Point mutations in an antibody Fv designed against a bacterial HTH cro/C1-type domain-containing protein

The Fv covers a surface of this helix-turn-helix protein formed by its N-terminal loop, the helix that follows, and a helix from much later in the sequence. All structures here are computed, and each change in binding is a model's judgement of a predicted interface, not a measurement.

Target sequence: MKTTFGEYIRLLRNKNELTLTQLAAKLDLDSANLSKIENGKRDFDEKRLPKLAKIFKLNLTELRNEYVTDQIGKHIYETNCTKQLLQVAEEKAEYRRKLNKTLQA

Starting design: VH: QVHLVQSGAEVKEPGSSVTVSCKASGGSLYEYTISWVRQAPGQGLEWMGGILLLRGKRTSAQRFQGRVTFTADESTTTVYMDLSSLRSDDTAVYYCARAKLKFAFAEKDESDEDRYSWGQGTLVTVSS VL: EIVMTQSPATLSLSSGERATLSCRASRSVGDDLAWYQQKPGQAPRLLIYDASNRATGFSARFAGSGSGTEFTLTISSLQSEDSAIYYCQQYVDGLLLTFGQGTKVEIK

Folding the sequences together gives this model.
Amino acid sequence: MKTTFGEYIRLLRNKNELTLTQLAAKLDLDSANLSKIENGKRDFDEKRLPKLAKIFKLNLTELRNEYVTDQIGKHIYETNCTKQLLQVAEEKAEYRRKLNKTLQA
Amino acid sequence: QVHLVQSGAEVKEPGSSVTVSCKASGGSLYEYTISWVRQAPGQGLEWMGGILLLRGKRTSAQRFQGRVTFTADESTTTVYMDLSSLRSDDTAVYYCARAKLKFAFAEKDESDEDRYSWGQGTLVTVSS
Amino acid sequence: EIVMTQSPATLSLSSGERATLSCRASRSVGDDLAWYQQKPGQAPRLLIYDASNRATGFSARFAGSGSGTEFTLTISSLQSEDSAIYYCQQYVDGLLLTFGQGTKVEIK
């Protein structure tokens, strides 16, 4: 069953027996803000990913990948993006990769 | 290994209630969806409902609405199914089952049994 | 609610034959489909998950395929121990689960 990044934070918090207030304090957030993030009502700030990784002793690269895949999935859902449109989006991403290589070469 | 152990068989009078427990070993109840499924003698599998603690959700199948309640005790990693107003056609084997929540880069090396498991079943007999 | 419909109700074949079981969903379930094998007096046993992934302990004779609304379980060379009832099950929502009515596979 698929999940959101906010749900991943909630899972980490509960597995480590932390209250909402305790984790919010560790992240320099108030508990209401963290609650909204966990429920998917507010985006987690990417700048806080290193702190989240330190709190739960996670690999930052893997955590960032979890975050990014959720953000992409959310955008696909919100825009009703079709598989055809996703194919075009990937072609545009490849063009940007080639353009950056040309500019740096 | 991850196992679901259910409470023992019960014989009940019509009109009474039954509680079936399902204790999970290993992991947190927040890692799973827990479902209840029953099977009357000679019949197919019937989903009754379940609980998803991570989302704060409990759902029951419409035919059991008003008669079934699902609860959880996080400290003992145990979930409960309460079925009230029992009648003879509630005679069945009641199973708990769980499915692990899927995250993109976590838990990739888990066995199939760690991800999907069923309890051994609990026979509830409602006397006629 | 997503209704799962299996066909045929009973499949009676000789040992060594190829069995094909069908499962249709009333709405798309993507790849969130499982197949279960249940033998008399036993709990259901997970056979296929995520439409096509075979669970540990099952022979390569078992193969799942399909996505969306149409799914197939194939047993390439039917053995006597494969006699059972097979159920498909969707888990798109993870909490609203529905089962097909089952296909009984018998050896003549």

Binder residues are labelled HC (heavy chain) or LC (light chain) and numbered sequentially along each chain, without an antibody numbering scheme. Each variant is made from and compared with the current lead, initially the starting design.

HC Y30L replaces a CDR-H1 tyrosine that rests against target Asn14. Predicted affinity decreases sharply, and the mutation is not kept. The variant cannot be placed reliably on the target, so its contacts are unknown. Leucine may lack the reach and flat face with which an aromatic ring can cover an asparagine side chain.

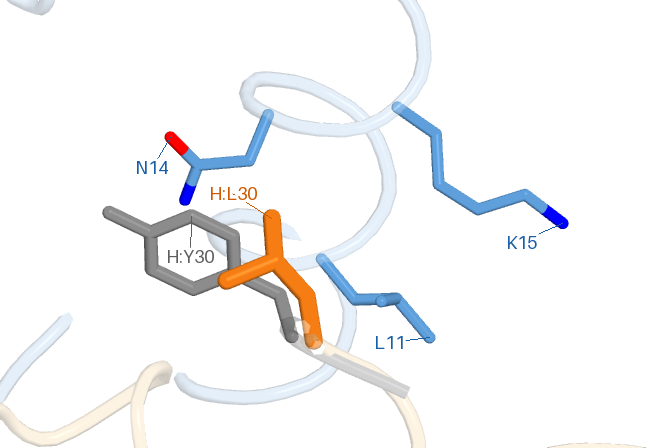
HC Y30L overlaid on the earlier design's pose, with the old side chain in gray, the new one in orange, and target Leu11, Asn14 and Lys15 in blue. Throughout, dashed lines are the polar contacts of just the one model drawn; the text counts only contacts that most of the models share.

HC F103Y adds a hydroxyl to the CDR-H3 phenylalanine that sits among target Thr3, Tyr8 and Leu11. The variant is expected to be a much weaker binder and is set aside. No dependable binding geometry emerges for it. A plausible reason is that the space around the ring offers the hydroxyl neither room nor a well-placed hydrogen-bond partner.

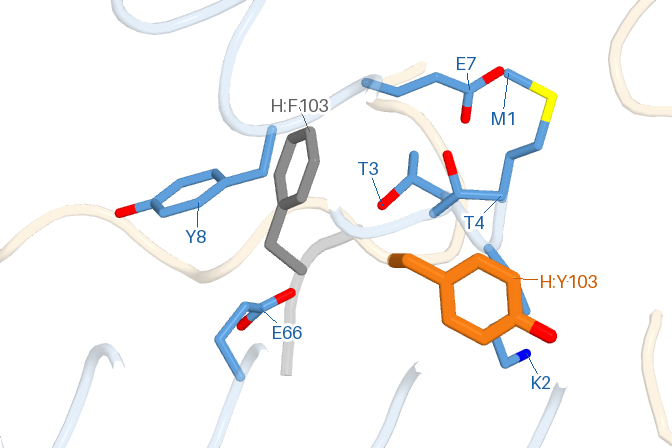
HC F103Y overlaid on the earlier pose, near target Thr3, Glu7, Tyr8 and Glu66.

HC K102Q removes a positive charge from CDR-H3. The lysine lies against target Met1 and Lys2, close to the like charge of the latter, and its backbone hydrogen-bonds to target Thr3 and the Met1 backbone. This variant underperforms badly in silico, leaving the starting design as the current lead. Its position on the target is uncertain. Relieving charge repulsion would ordinarily help, so the contacts do not readily explain the result, although packing by the long lysine side chain may matter.

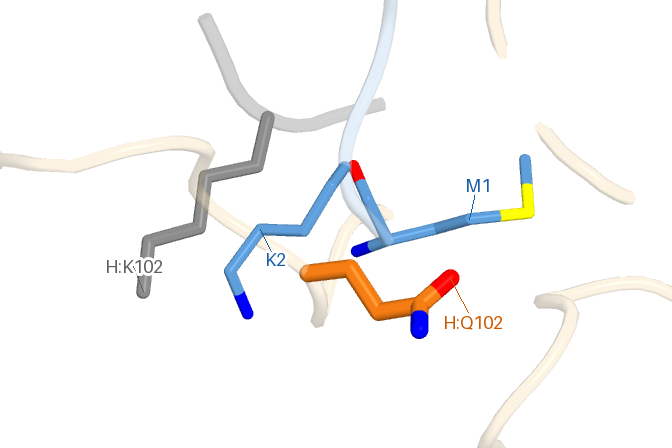
HC K102Q overlaid on the earlier pose, beside target Met1 and Lys2.

HC L101I moves the branch point of a CDR-H3 side chain that touches target Met1 and Thr3. Predicted affinity increases greatly, and the variant becomes the current lead. The isoleucine retains Met1 but not Thr3, and contacts change along the loop. HC Lys102 gives up its packing and backbone hydrogen bond with target Met1 and is no longer near the charge of target Lys2. Meanwhile, the HC Ala106 backbone gains a hydrogen bond to target Glu66, and HC Glu107 settles against target Tyr8. Branching next to the backbone restricts conformation, so isoleucine probably acts by favoring a loop shape that fits the helices better.

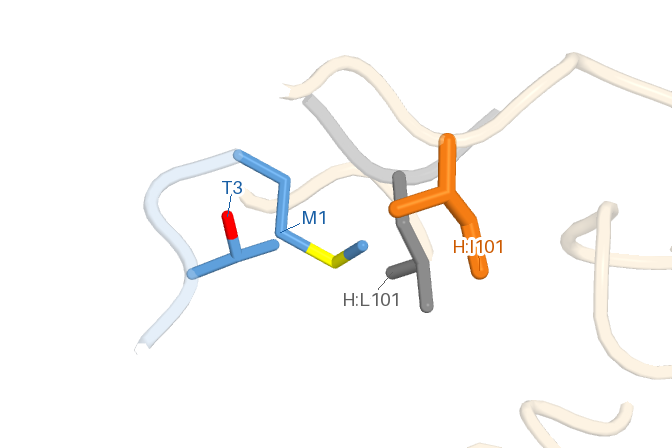
HC L101I with target Met1 and Thr3.

HC L54I makes the same exchange in CDR-H2, where the leucine lies against target Arg10 and Leu11 and hydrogen-bonds to Arg10 through its backbone. The result is expected to be a far weaker binder and is not carried forward. Isoleucine preserves these contacts and adds target Glu7, while HC Phe105 gains packing against target Glu66. However, HC Arg55 loses contact with target Met1, HC Phe103 with target Glu7, and the HC Ala106 backbone with target Glu66. The altered shape seems to fit locally at the cost of displacing neighboring parts of the interface.

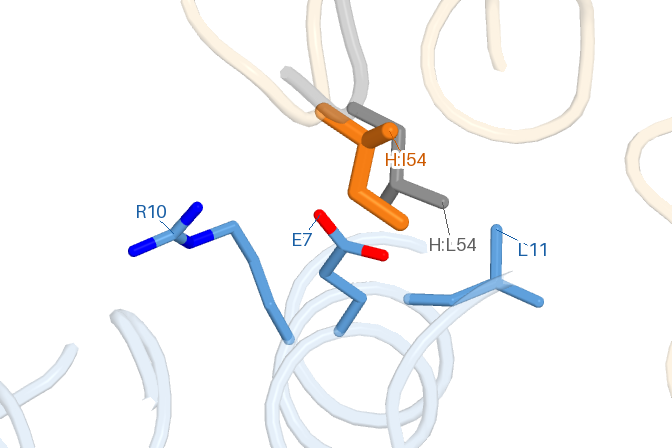
HC L54I with target Glu7, Arg10 and Leu11.

HC E107L replaces a CDR-H3 glutamate that, in the current lead, leans on target Tyr8, hydrogen-bonds to it, and forms a salt bridge with target Lys15. Predicted affinity decreases, so the glutamate stays. Leucine makes no consistent contact with the target, and the bond from HC Ala106 to target Glu66 also disappears. The loss likely reflects a site suited to a carboxylate, whose polar interactions a hydrocarbon cannot reproduce.

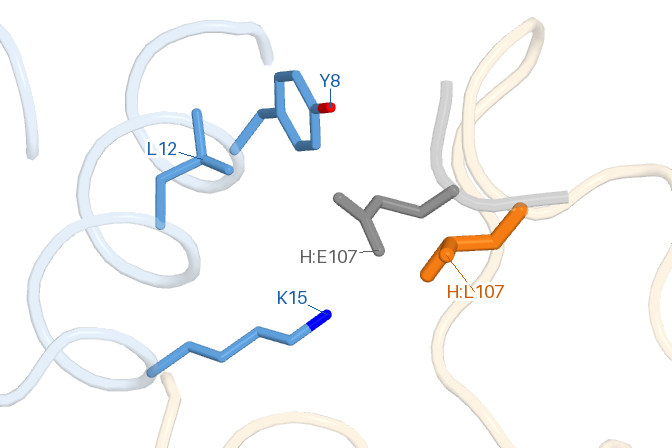
HC E107L with target Tyr8, Leu12 and Lys15.

HC L52D puts a short acidic residue in place of a CDR-H2 leucine that contacts target Met1. Predicted affinity is essentially unchanged, and the current lead is retained. The aspartate has no persistent partner on the target. HC Arg55 and HC Ile101 also let go of Met1, and HC Glu31 loses its salt bridge to target Lys15. In exchange, HC Ala104 meets Met1, while target Lys2 gains a salt bridge with LC Asp32 and a hydrogen bond with the LC Val92 backbone. The target's N-terminus may be adaptable enough for these gains and losses to cancel.

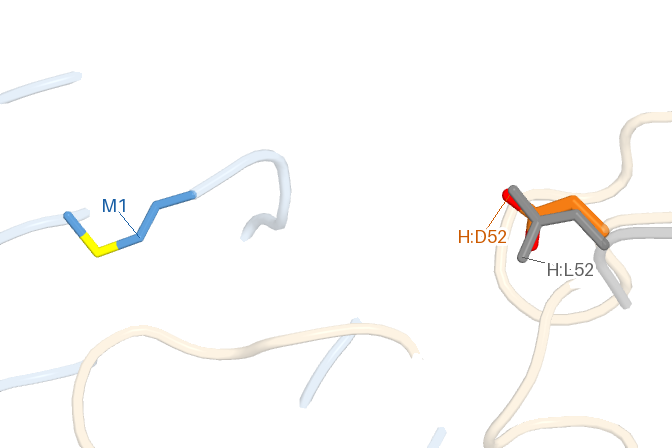
HC L52D with target Met1.

HC R55G removes the side chain of a CDR-H2 arginine that packs against target Met1 and Glu7, pairs with the Glu7 charge, and hydrogen-bonds to the target Lys2 backbone. In silico the variant underperforms by a wide margin, and it is dropped. The model finds no convincing arrangement for the complex. Arginine probably ties the target's N-terminal loop and adjoining helix to CDR-H2, and glycine may also loosen the binder loop.

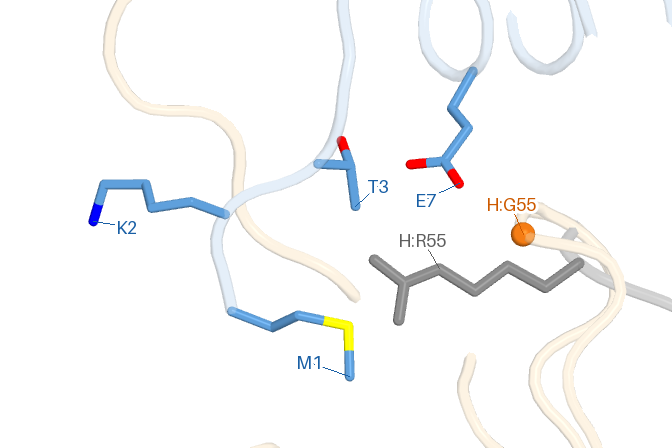
HC R55G with target Met1, Lys2, Thr3 and Glu7.

HC F103Y is now made in the presence of HC Ile101, where the phenylalanine contacts target Glu7 and Glu66 as well as Thr3, Tyr8 and Leu11. Predicted affinity again decreases steeply, and phenylalanine is kept. The bound geometry is once more unresolved. The same result in both backgrounds suggests that the hydroxyl is poorly accommodated with either arrangement of the loop.

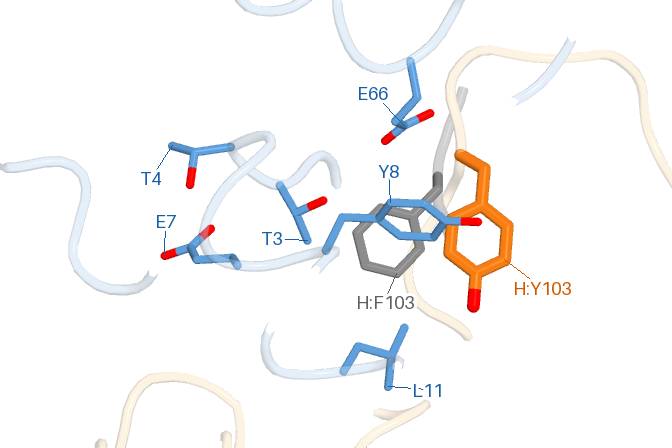
HC F103Y with target Thr3, Glu7, Tyr8, Leu11 and Glu66.

HC F103P exchanges that same ring, which reaches the target's N-terminal loop and both helices, for proline. A much weaker binder is expected, and the current lead stands. No trustworthy placement is obtained. Proline removes the aromatic surface and constrains the backbone, either of which could be costly. Together with the tyrosine variants, this points to a site closely matched to an unsubstituted phenyl ring.

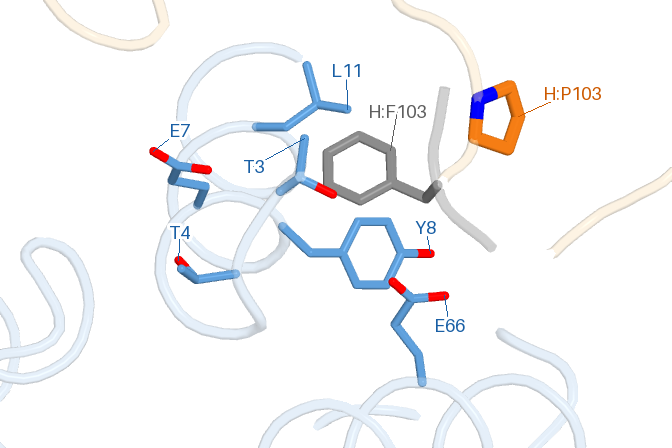
HC F103P overlaid on the earlier pose, near target Thr3, Glu7, Tyr8, Leu11 and Glu66.

HC E31R reverses the charge of a CDR-H1 glutamate that touches target Leu11 and Lys15 and forms a salt bridge with the lysine. The variant strongly underperforms in silico and is discarded. Its modelled complex is too uncertain for contacts to be assigned. A bulkier, positive side chain facing Lys15 would presumably turn attraction into repulsion and could crowd the helix.

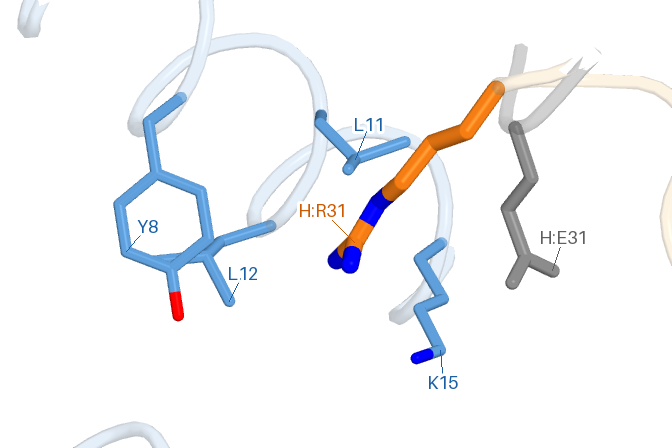
HC E31R overlaid on the earlier pose, near target Tyr8, Leu11, Leu12 and Lys15.

HC Y30W substitutes tryptophan for the CDR-H1 tyrosine lying on target Asn14. This variant is expected to be a stronger binder and becomes the current lead, carrying HC Y30W+L101I. Tryptophan keeps Asn14 and also reaches target Arg10, one helical turn away. Its broader ring system likely spans the two side chains, and a preference for a large flat surface here would also account for the leucine result.

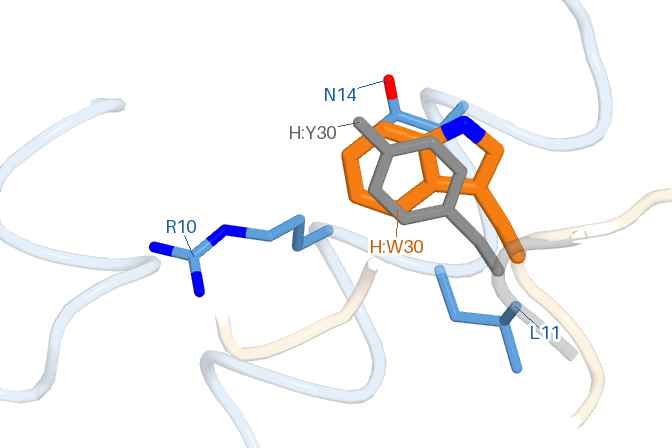
HC Y30W with target Arg10, Leu11 and Asn14.

HC A106V enlarges a CDR-H3 alanine that touches target Tyr8 and hydrogen-bonds through its backbone to target Glu66. The variant outperforms the current lead in silico and takes its place. Valine preserves those interactions and adds packing against target Glu62 and Glu66, while LC Val92 gains a backbone-to-backbone hydrogen bond with target Met1. The extra methyl groups probably fill spare room between the helices, where even glutamates offer nonpolar methylene groups to pack against.

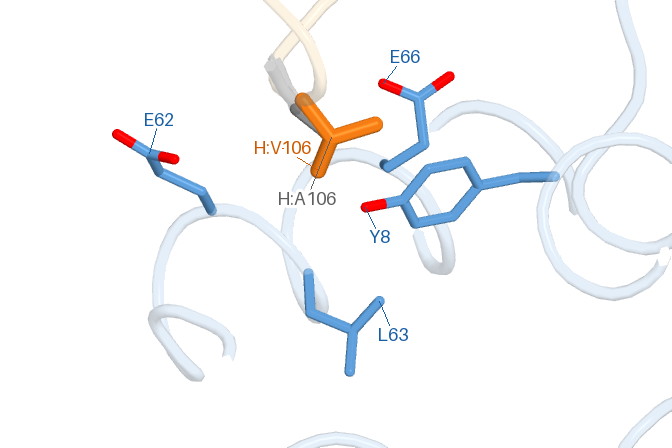
HC A106V with target Tyr8, Glu62, Leu63 and Glu66.

LC Y91N replaces a CDR-L3 tyrosine that grazes target Met1. The variant performs about as well as the current lead in silico and is not adopted. Asparagine likewise only brushes Met1, and the backbone bond between LC Val92 and Met1 is lost. Neither the ring nor that bond appears to contribute much to predicted affinity.

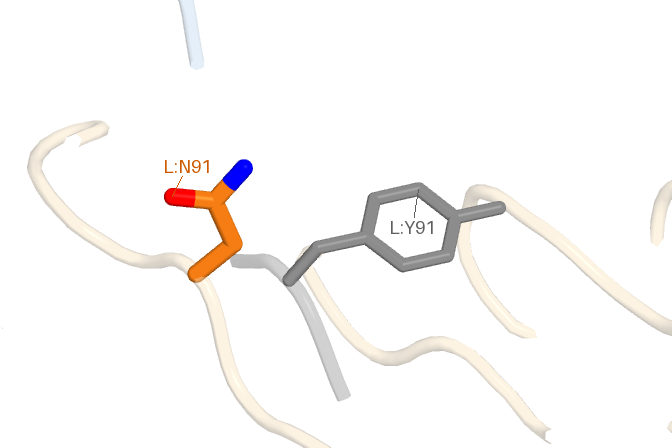
LC Y91N, with no target residue close enough to be drawn.

The best design overall carries HC Y30W+L101I+A106V with an unchanged LC. Its interface is modelled with confidence, and it is expected to be a much stronger binder than the starting design.

Final design: VH: QVHLVQSGAEVKEPGSSVTVSCKASGGSLWEYTISWVRQAPGQGLEWMGGILLLRGKRTSAQRFQGRVTFTADESTTTVYMDLSSLRSDDTAVYYCARAKIKFAFVEKDESDEDRYSWGQGTLVTVSS VL: EIVMTQSPATLSLSSGERATLSCRASRSVGDDLAWYQQKPGQAPRLLIYDASNRATGFSARFAGSGSGTEFTLTISSLQSEDSAIYYCQQYVDGLLLTFGQGTKVEIK

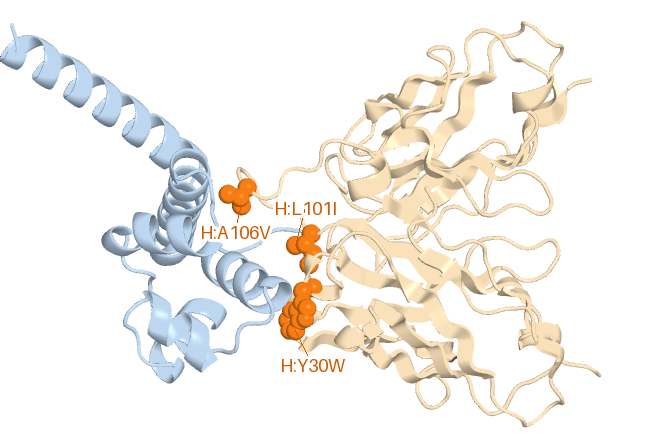
The whole final complex, with the target in pale blue, the binder in pale orange, and the side chains of HC Y30W+L101I+A106V as orange spheres.

The predictions favor an interface carried by the HC, with CDR-H3 fitted against both target helices. They favor phenylalanine at HC 103 against target Tyr8 and Leu11, isoleucine at HC 101, apparently to shape the loop, and a small branched hydrophobic residue at HC 106, with the backbone of HC 104 to 106 hydrogen-bonding to target Glu66. Around this core they favor complementary charges, namely arginine at HC 55 for target Glu7 and glutamates at HC 31 and 107 near target Lys15. A broad aromatic ring suits HC 30, over target Arg10 and Asn14, and leucine suits HC 54. HC 52 and LC 91, near target Met1, each tolerate the polar replacement tried.

The changes to avoid, according to the predictions, are tyrosine or proline at HC 103, leucine at HC 30, glutamine in place of HC Lys102, and removal or reversal of the complementary charges. Conservative exchanges also need to be judged by position, since leucine to isoleucine greatly increases predicted affinity at HC 101 and greatly decreases it at HC 54.